Engineer: A phenylalanine on a strand of small ribosomal subunit protein uS19 sits in the middle of the site our minibinder covers.

The target sequence is MARSIKKGPFVDDHVAKKVAAESAGSKKVIKTWSRRSTITPDFIGLTFAVHNGKKFIPVFVTENMVGHKLGEFAPTRTFHGHAADKKSKLKKK

The starting binder is GEEEMEELEAIGMMIDLLTMHADILQAVGKPLYRETIRLTRREIRKDIREYRRLARRIEREARQQ

A model of the two together, with the target as the first chain:
Amino acid sequence: MARSIKKGPFVDDHVAKKVAAESAGSKKVIKTWSRRSTITPDFIGLTFAVHNGKKFIPVFVTENMVGHKLGEFAPTRTFHGHAADKKSKLKKK
Amino acid sequence: GEEEMEELEAIGMMIDLLTMHADILQAVGKPLYRETIRLTRREIRKDIREYRRLARRIEREARQQ
């Protein structure tokens, strides 16, 4: 067992409070600048407005997003900067 | 009534927001987004059905008064 096990996923307090206040079935959109907050199962089915540095982007949370950060689903723009992934160092096939 | 109209408007706004989200993620095209896009579009279809059902109910109730 590691002595410095990272605490559980980071969630800003204001995000956690708003999620707790928005009972299941709420149609309200949660506005946040916290792109670094980790998506937990409590977020599933809620819709966030996540700021991308310019505007709020809607983010509908689905179960496959758990463990990722809100900002990963609020991109700044269409971008083809994934050229680094074209050559996997280990996957040549 | 007014409560039903507010709910209808909220569903419509949610459909628009989810559509925007799926379209943005599709334009970026990361593999990470594939499942999210699929699930979001499924939810959009579900919400459209709910929107239509509620709209028809409101219309029926208005005619019966």
């Amino acid at each position: 067992m590691a002595r410095s096990i990272k605490k559980g996923p980071f969630v800003d307090d204001h995000v956690a409070k708003k999620v707790a206040a928005e009972s299941a079935g709420s149609k309200k959109v949660i506005k946040t600048w916290s792109r670094r907050s980790t998506i937990t199962p409590d977020f599933i089915g809620l819709t966030f407005a996540v700021h991308n540095g310019k505007k709020f982007i809607p983010v509908f949370v689905t179960e496959n997003m758990v463990g990722h950060k809100l900002g990963e689903f609020a991109p700044t723009r269409t971008f083809h900067g994934h050229a680094a992934d074209k050559k996997s160092k280990l996957k040549k096939k | 009534g007014e409560e039903e109209m507010e709910e209808l408007e909220a569903i419509g706004m949610m459909i628009d927001l989810l559509t925007m989200h799926a379209d943005i993620l599709q334009a970026v095209g990361k593999p990470l987004y594939r499942e999210t896009i699929r699930l979001t579009r499924r939810e959009i279809r579900k919400d459209i059905r709910e929107y239509r059902r509620l709209a028809r109910r409101i219309e029926r109730e208005a005619r019966q008064q």

How do they meet?

Analyst: The structures, and every verdict on binding, are computed rather than measured. That phenylalanine is target Phe60, contacted by Leu18 and His21 from the binder's first helix and by Thr40 and Glu43 from its second. Each step is compared with the parent, the best design so far.

Engineer: Does p.Met14Tyr leave binding unchanged?

Analyst: No, predicted binding goes up, and Tyr14 is kept. In the first helix, Met14 rests against target Lys27 and Thr47. Tyrosine still meets Lys27 and makes a hydrogen bond to Thr47, so a polar group probably suits this polar patch.

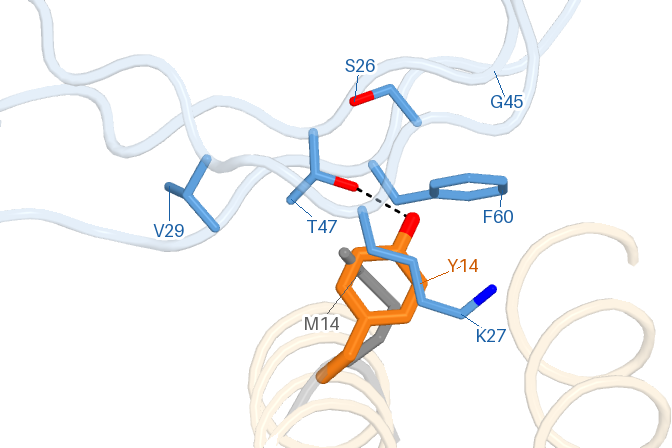
Close-up of p.Met14Tyr, with the old side chain gray, the new one orange, and target residues including Lys27 and Thr47 blue. Each close-up shows one of several predicted models, with close polar atoms joined by dashes; the text goes by what most predictions agree on, which may be fewer bonds.

Engineer: Does p.Thr40Phe bring stronger binding than the parent's?

Analyst: No, modelled binding weakens sharply. Thr40 lies against target Phe60, whereas the variant cannot be placed reliably. A large ring may not fit there.

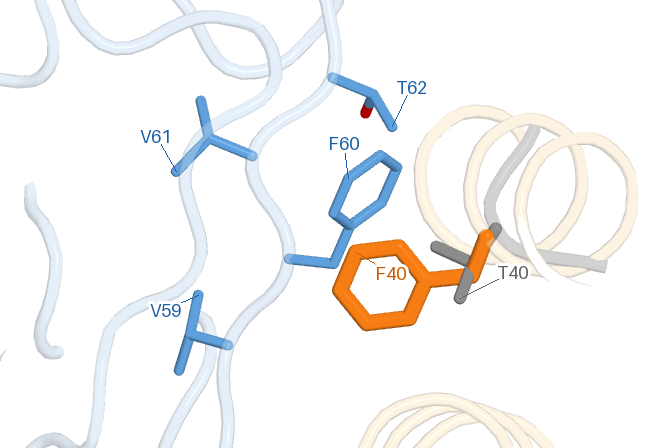
The p.Thr40Phe variant laid onto the parent's pose, by target Phe60 and Thr62.

Engineer: What's the verdict on p.Thr40Tyr?

Analyst: Unfavourable, with much weaker predicted binding. Threonine's contact with target Phe60 gives way to an uncertain binding arrangement. Tyrosine has a hydroxyl as threonine does, which suggests that bulk is the trouble.

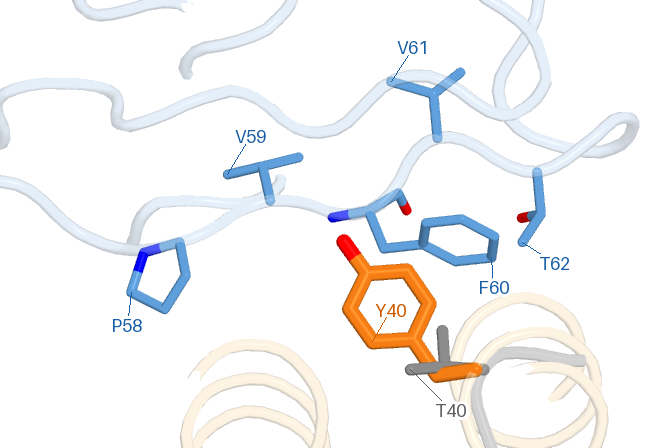
The p.Thr40Tyr variant laid onto the parent's pose, by target Pro58 through Thr62.

Engineer: Suppose someone swaps in p.Leu39Phe. Is that an upgrade?

Analyst: No, a large predicted downgrade. Leu39, in the second helix, touches Thr62 in a target loop. No dependable pose emerges with phenylalanine, so a poor fit for the rigid ring is only a guess.

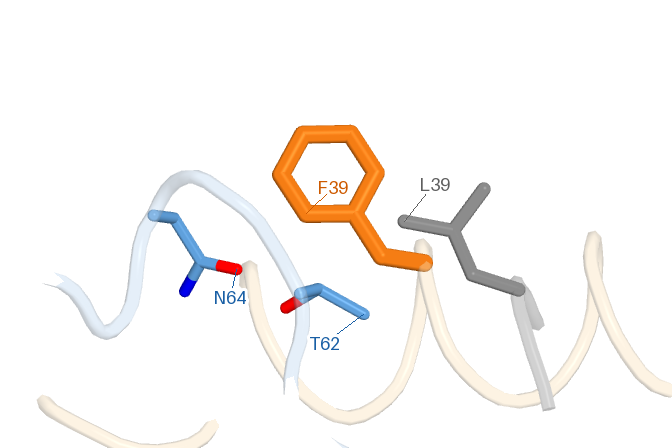
Close-up of p.Leu39Phe with target Thr62 and Asn64.

Engineer: Would trading the parent for the p.Leu25Phe variant improve our hit?

Analyst: No, it is a major setback in the predictions. Leu25, in the first helix, sits against target Phe73 and Pro75, while the variant's placement is unresolved. Both side chains are hydrophobic, so shape may be what matters.

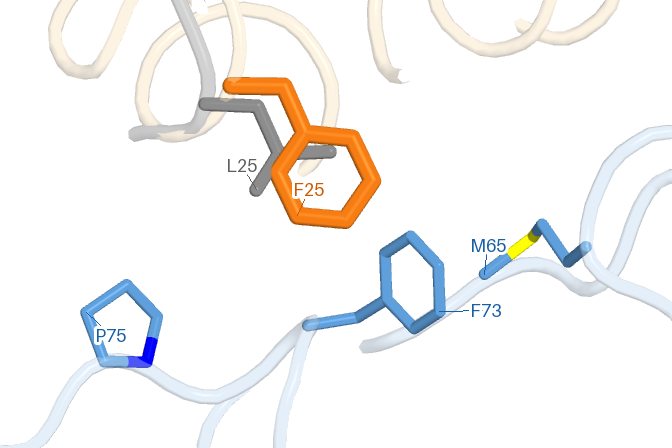
Close-up of p.Leu25Phe with target Met65, Phe73 and Pro75.

Engineer: For my report, what is the expected effect of p.Glu43Arg?

Analyst: It is expected to enhance binding, and Arg43 joins Tyr14 in the parent. Arginine keeps glutamate's contact with target Phe60 and adds a hydrogen bond to the backbone of target Gly25. That reach apparently outweighs the nearby positive charge of target Lys27 and binder Leu25 losing touch with target Pro75.

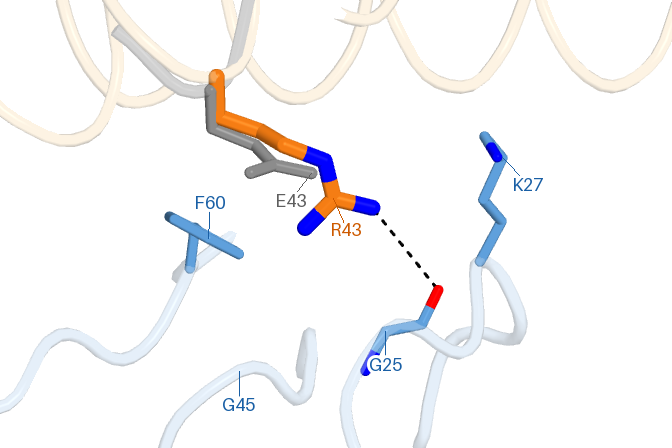
Close-up of p.Glu43Arg with target Gly25, Lys27 and Phe60.

Engineer: Does the reversal p.Tyr14Met leave binding unchanged?

Analyst: No, computed binding drops steeply, so Tyr14 stays. Methionine still touches target Lys27 and Thr47 but lacks the hydrogen bond to Thr47. Binder His21 also loses its bond to the backbone of target Pro58. Packing alone seems insufficient at position 14.

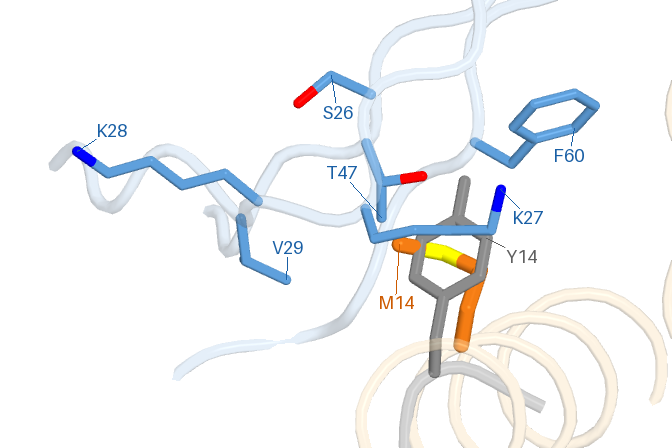
Close-up of p.Tyr14Met with target Lys27 and Thr47.

Engineer: Does p.His21Phe give stronger binding than the parent's?

Analyst: Yes, stronger binding is predicted, and Phe21 is carried forward. His21 lies over target Pro58, Val59 and Phe60, hydrogen bonding to the backbones of Pro58 and Phe60. Phenylalanine gives up those bonds, retains the packing and also reaches target Phe73. This hydrophobic surface seems to prefer a nonpolar ring.

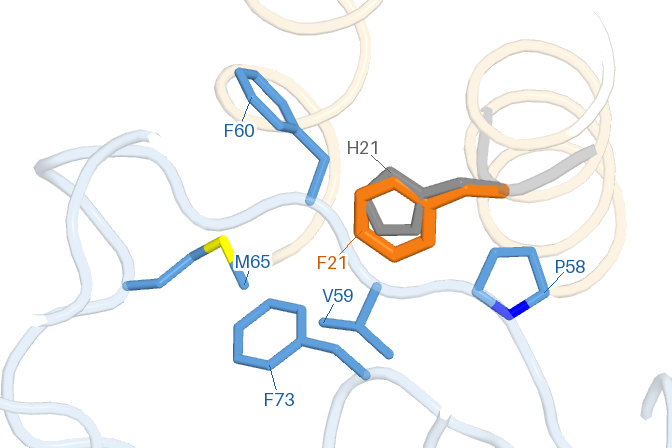
Close-up of p.His21Phe with target Pro58, Val59, Phe60 and Phe73.

Engineer: What's the verdict on p.Ile24Met?

Analyst: Neutral. Predicted binding is about the same, and the parent keeps Ile24. Either side chain reaches from the first helix to target Ile57 and Pro75, though with methionine, binder Leu25 loses contact with target Phe73. The position appears to tolerate either hydrophobic shape.

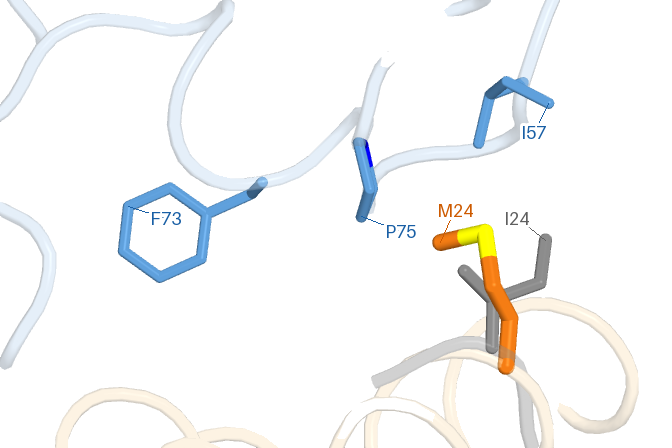
Close-up of p.Ile24Met with target Ile57, Phe73 and Pro75.

Engineer: Suppose p.Leu18Met goes in. Is that an upgrade?

Analyst: No, a downgrade in modelled binding. Both residues touch target Phe60, but other contacts shift. Binder Tyr14 gains contact with Phe60 and a hydrogen bond to target Gly45's backbone. Meanwhile, target Lys27 loses its packing with binder Ile11 and its salt bridge with binder Glu50, and Arg43's bond to target Gly25 disappears. The losses plausibly outweigh the gains.

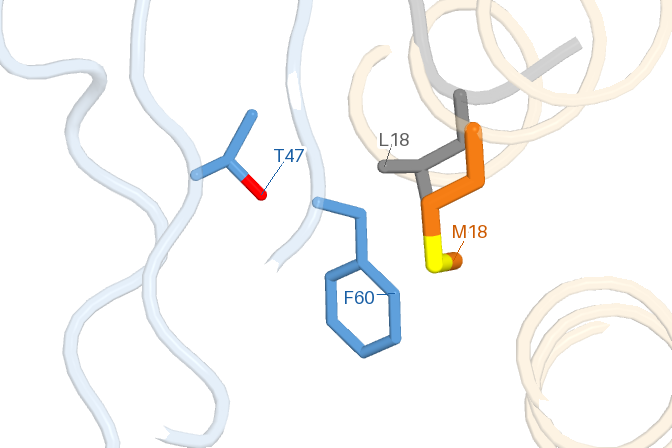
Close-up of p.Leu18Met with target Thr47 and Phe60.

Engineer: Would moving to the p.Thr40Leu variant improve our hit?

Analyst: No, a severe predicted setback. Where threonine fits against target Phe60, leucine leaves no trustworthy picture of the complex. Even a moderately larger side chain may be too much.

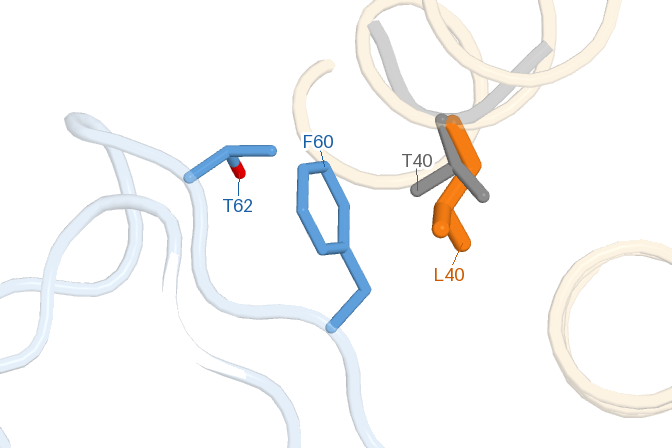
The p.Thr40Leu variant laid onto the parent's pose, by target Phe60 and Thr62.

Engineer: In brief, what should I expect from p.Leu18Trp?

Analyst: It is expected to diminish binding. Tryptophan keeps leucine's contact with target Phe60 and hydrogen bonds to target Thr47. Binder Tyr14 loses its own bond to Thr47, instead bonding to target Lys27's backbone and touching target Val29. Binder Ile11 and Arg43 lose their links to target Lys27 and Gly25, respectively. As with methionine, the cost may lie in disturbing the neighbours.

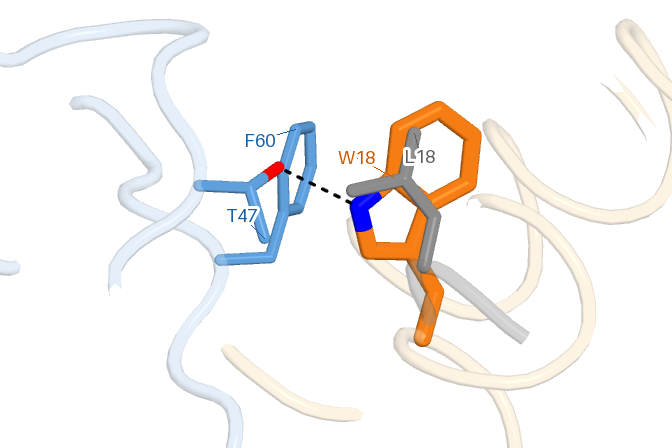
Close-up of p.Leu18Trp with target Thr47 and Phe60.

Engineer: Does p.Tyr33Arg leave binding unchanged?

Analyst: No, predicted binding falls a long way. Tyr33, in the second helix, leans on target Phe73 and hydrogen bonds to the backbone of target Glu72. The variant's contacts are uncertain, but a flexible, charged side chain presumably cannot fill both roles.

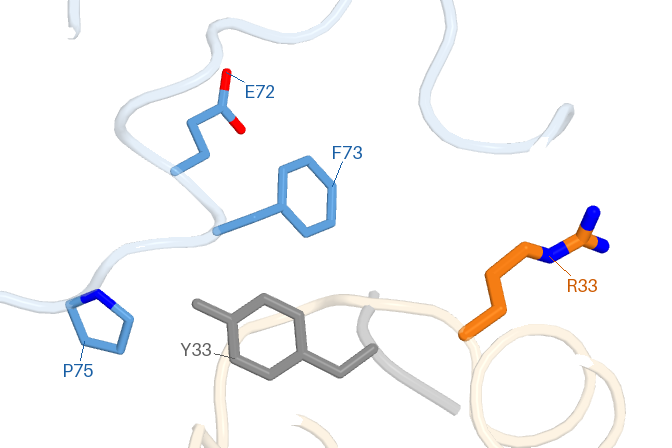
The p.Tyr33Arg variant laid onto the parent's pose, by target Glu72, Phe73 and Pro75.

Engineer: Does p.Tyr14Glu bring stronger binding than the parent's?

Analyst: No, computed binding roughly matches it, and Tyr14 remains. Glutamate gives up target Thr47 but still touches target Lys27 and forms a salt bridge with it. Binder Glu50 loses its own bridge to Lys27, and Arg43 its bond to target Gly25. The new charge pairing may compensate, offering a polar interaction that methionine lacks.

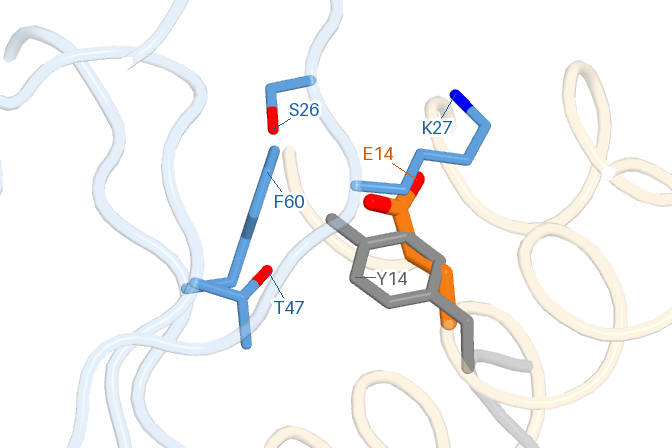
Close-up of p.Tyr14Glu with target Lys27 and Thr47.

Engineer: What's the verdict on p.Arg43Tyr?

Analyst: Unfavourable, with weaker predicted binding. Tyrosine stays against target Phe60 and removes the like charge near target Lys27, but the bond to target Gly25 goes, as does binder Ile11's contact with Lys27. Arginine's reach to that loop seems worth the repulsion.

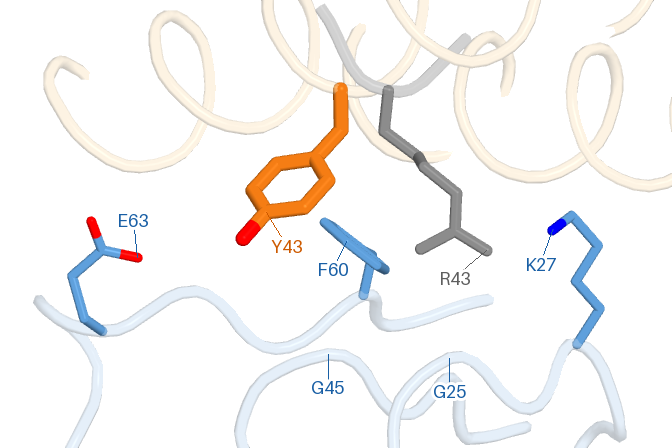
Close-up of p.Arg43Tyr with target Gly25, Lys27 and Phe60.

Engineer: Suppose p.Thr40Tyr goes into the present parent. Is that an upgrade?

Analyst: No, again a large predicted downgrade. Thr40 still sits against target Phe60, and even with Phe21 and Arg43 present, the replacement yields no reliable pose. Crowding remains the likely reason.

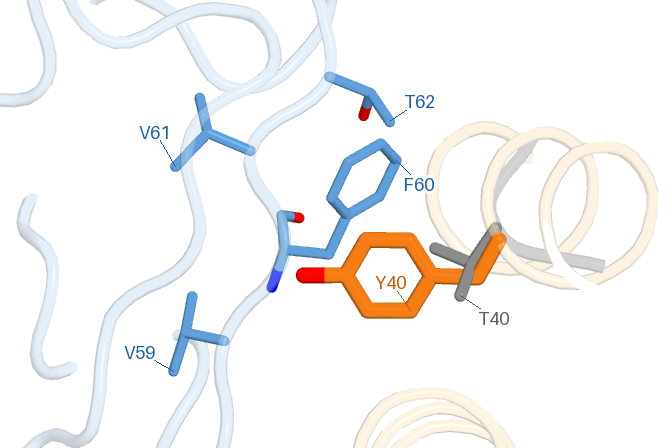
The p.Thr40Tyr variant laid onto the parent's pose, by target Val59 through Thr62.

Engineer: Which design comes out best overall?

Analyst: The one carrying p.Met14Tyr, p.His21Phe and p.Glu43Arg, which is predicted to bind far better than the start.

Its sequence is GEEEMEELEAIGMYIDLLTMFADILQAVGKPLYRETIRLTRRRIRKDIREYRRLARRIEREARQQ

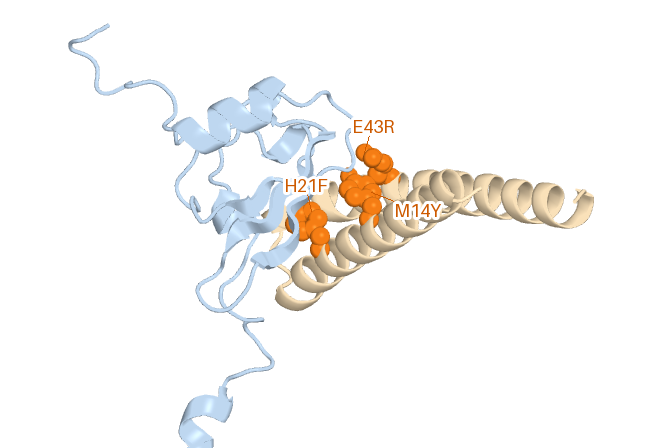
The whole final complex, with the target pale blue, the binder pale orange, and side chains that differ from the start as orange spheres.

Engineer: What does this target want from a binder?

Analyst: The predictions favor a hydrophobic centre, with binder Phe21 spanning target Pro58, Val59, Phe60 and Phe73, and binder Leu18 and Thr40 against Phe60. Around it, they favor binder Leu25 and Tyr33 on target Phe73, Leu39 on target Thr62, and isoleucine or methionine at position 24. Near target Lys27, they prefer a side chain that makes a polar contact at binder position 14, tyrosine or glutamate, and arginine at 43 to reach the loop backbone.

They argue against methionine at binder position 14, methionine or tryptophan at 18, phenylalanine at 25 or 39, arginine at 33, glutamate or tyrosine at 43, and bulky side chains at 40.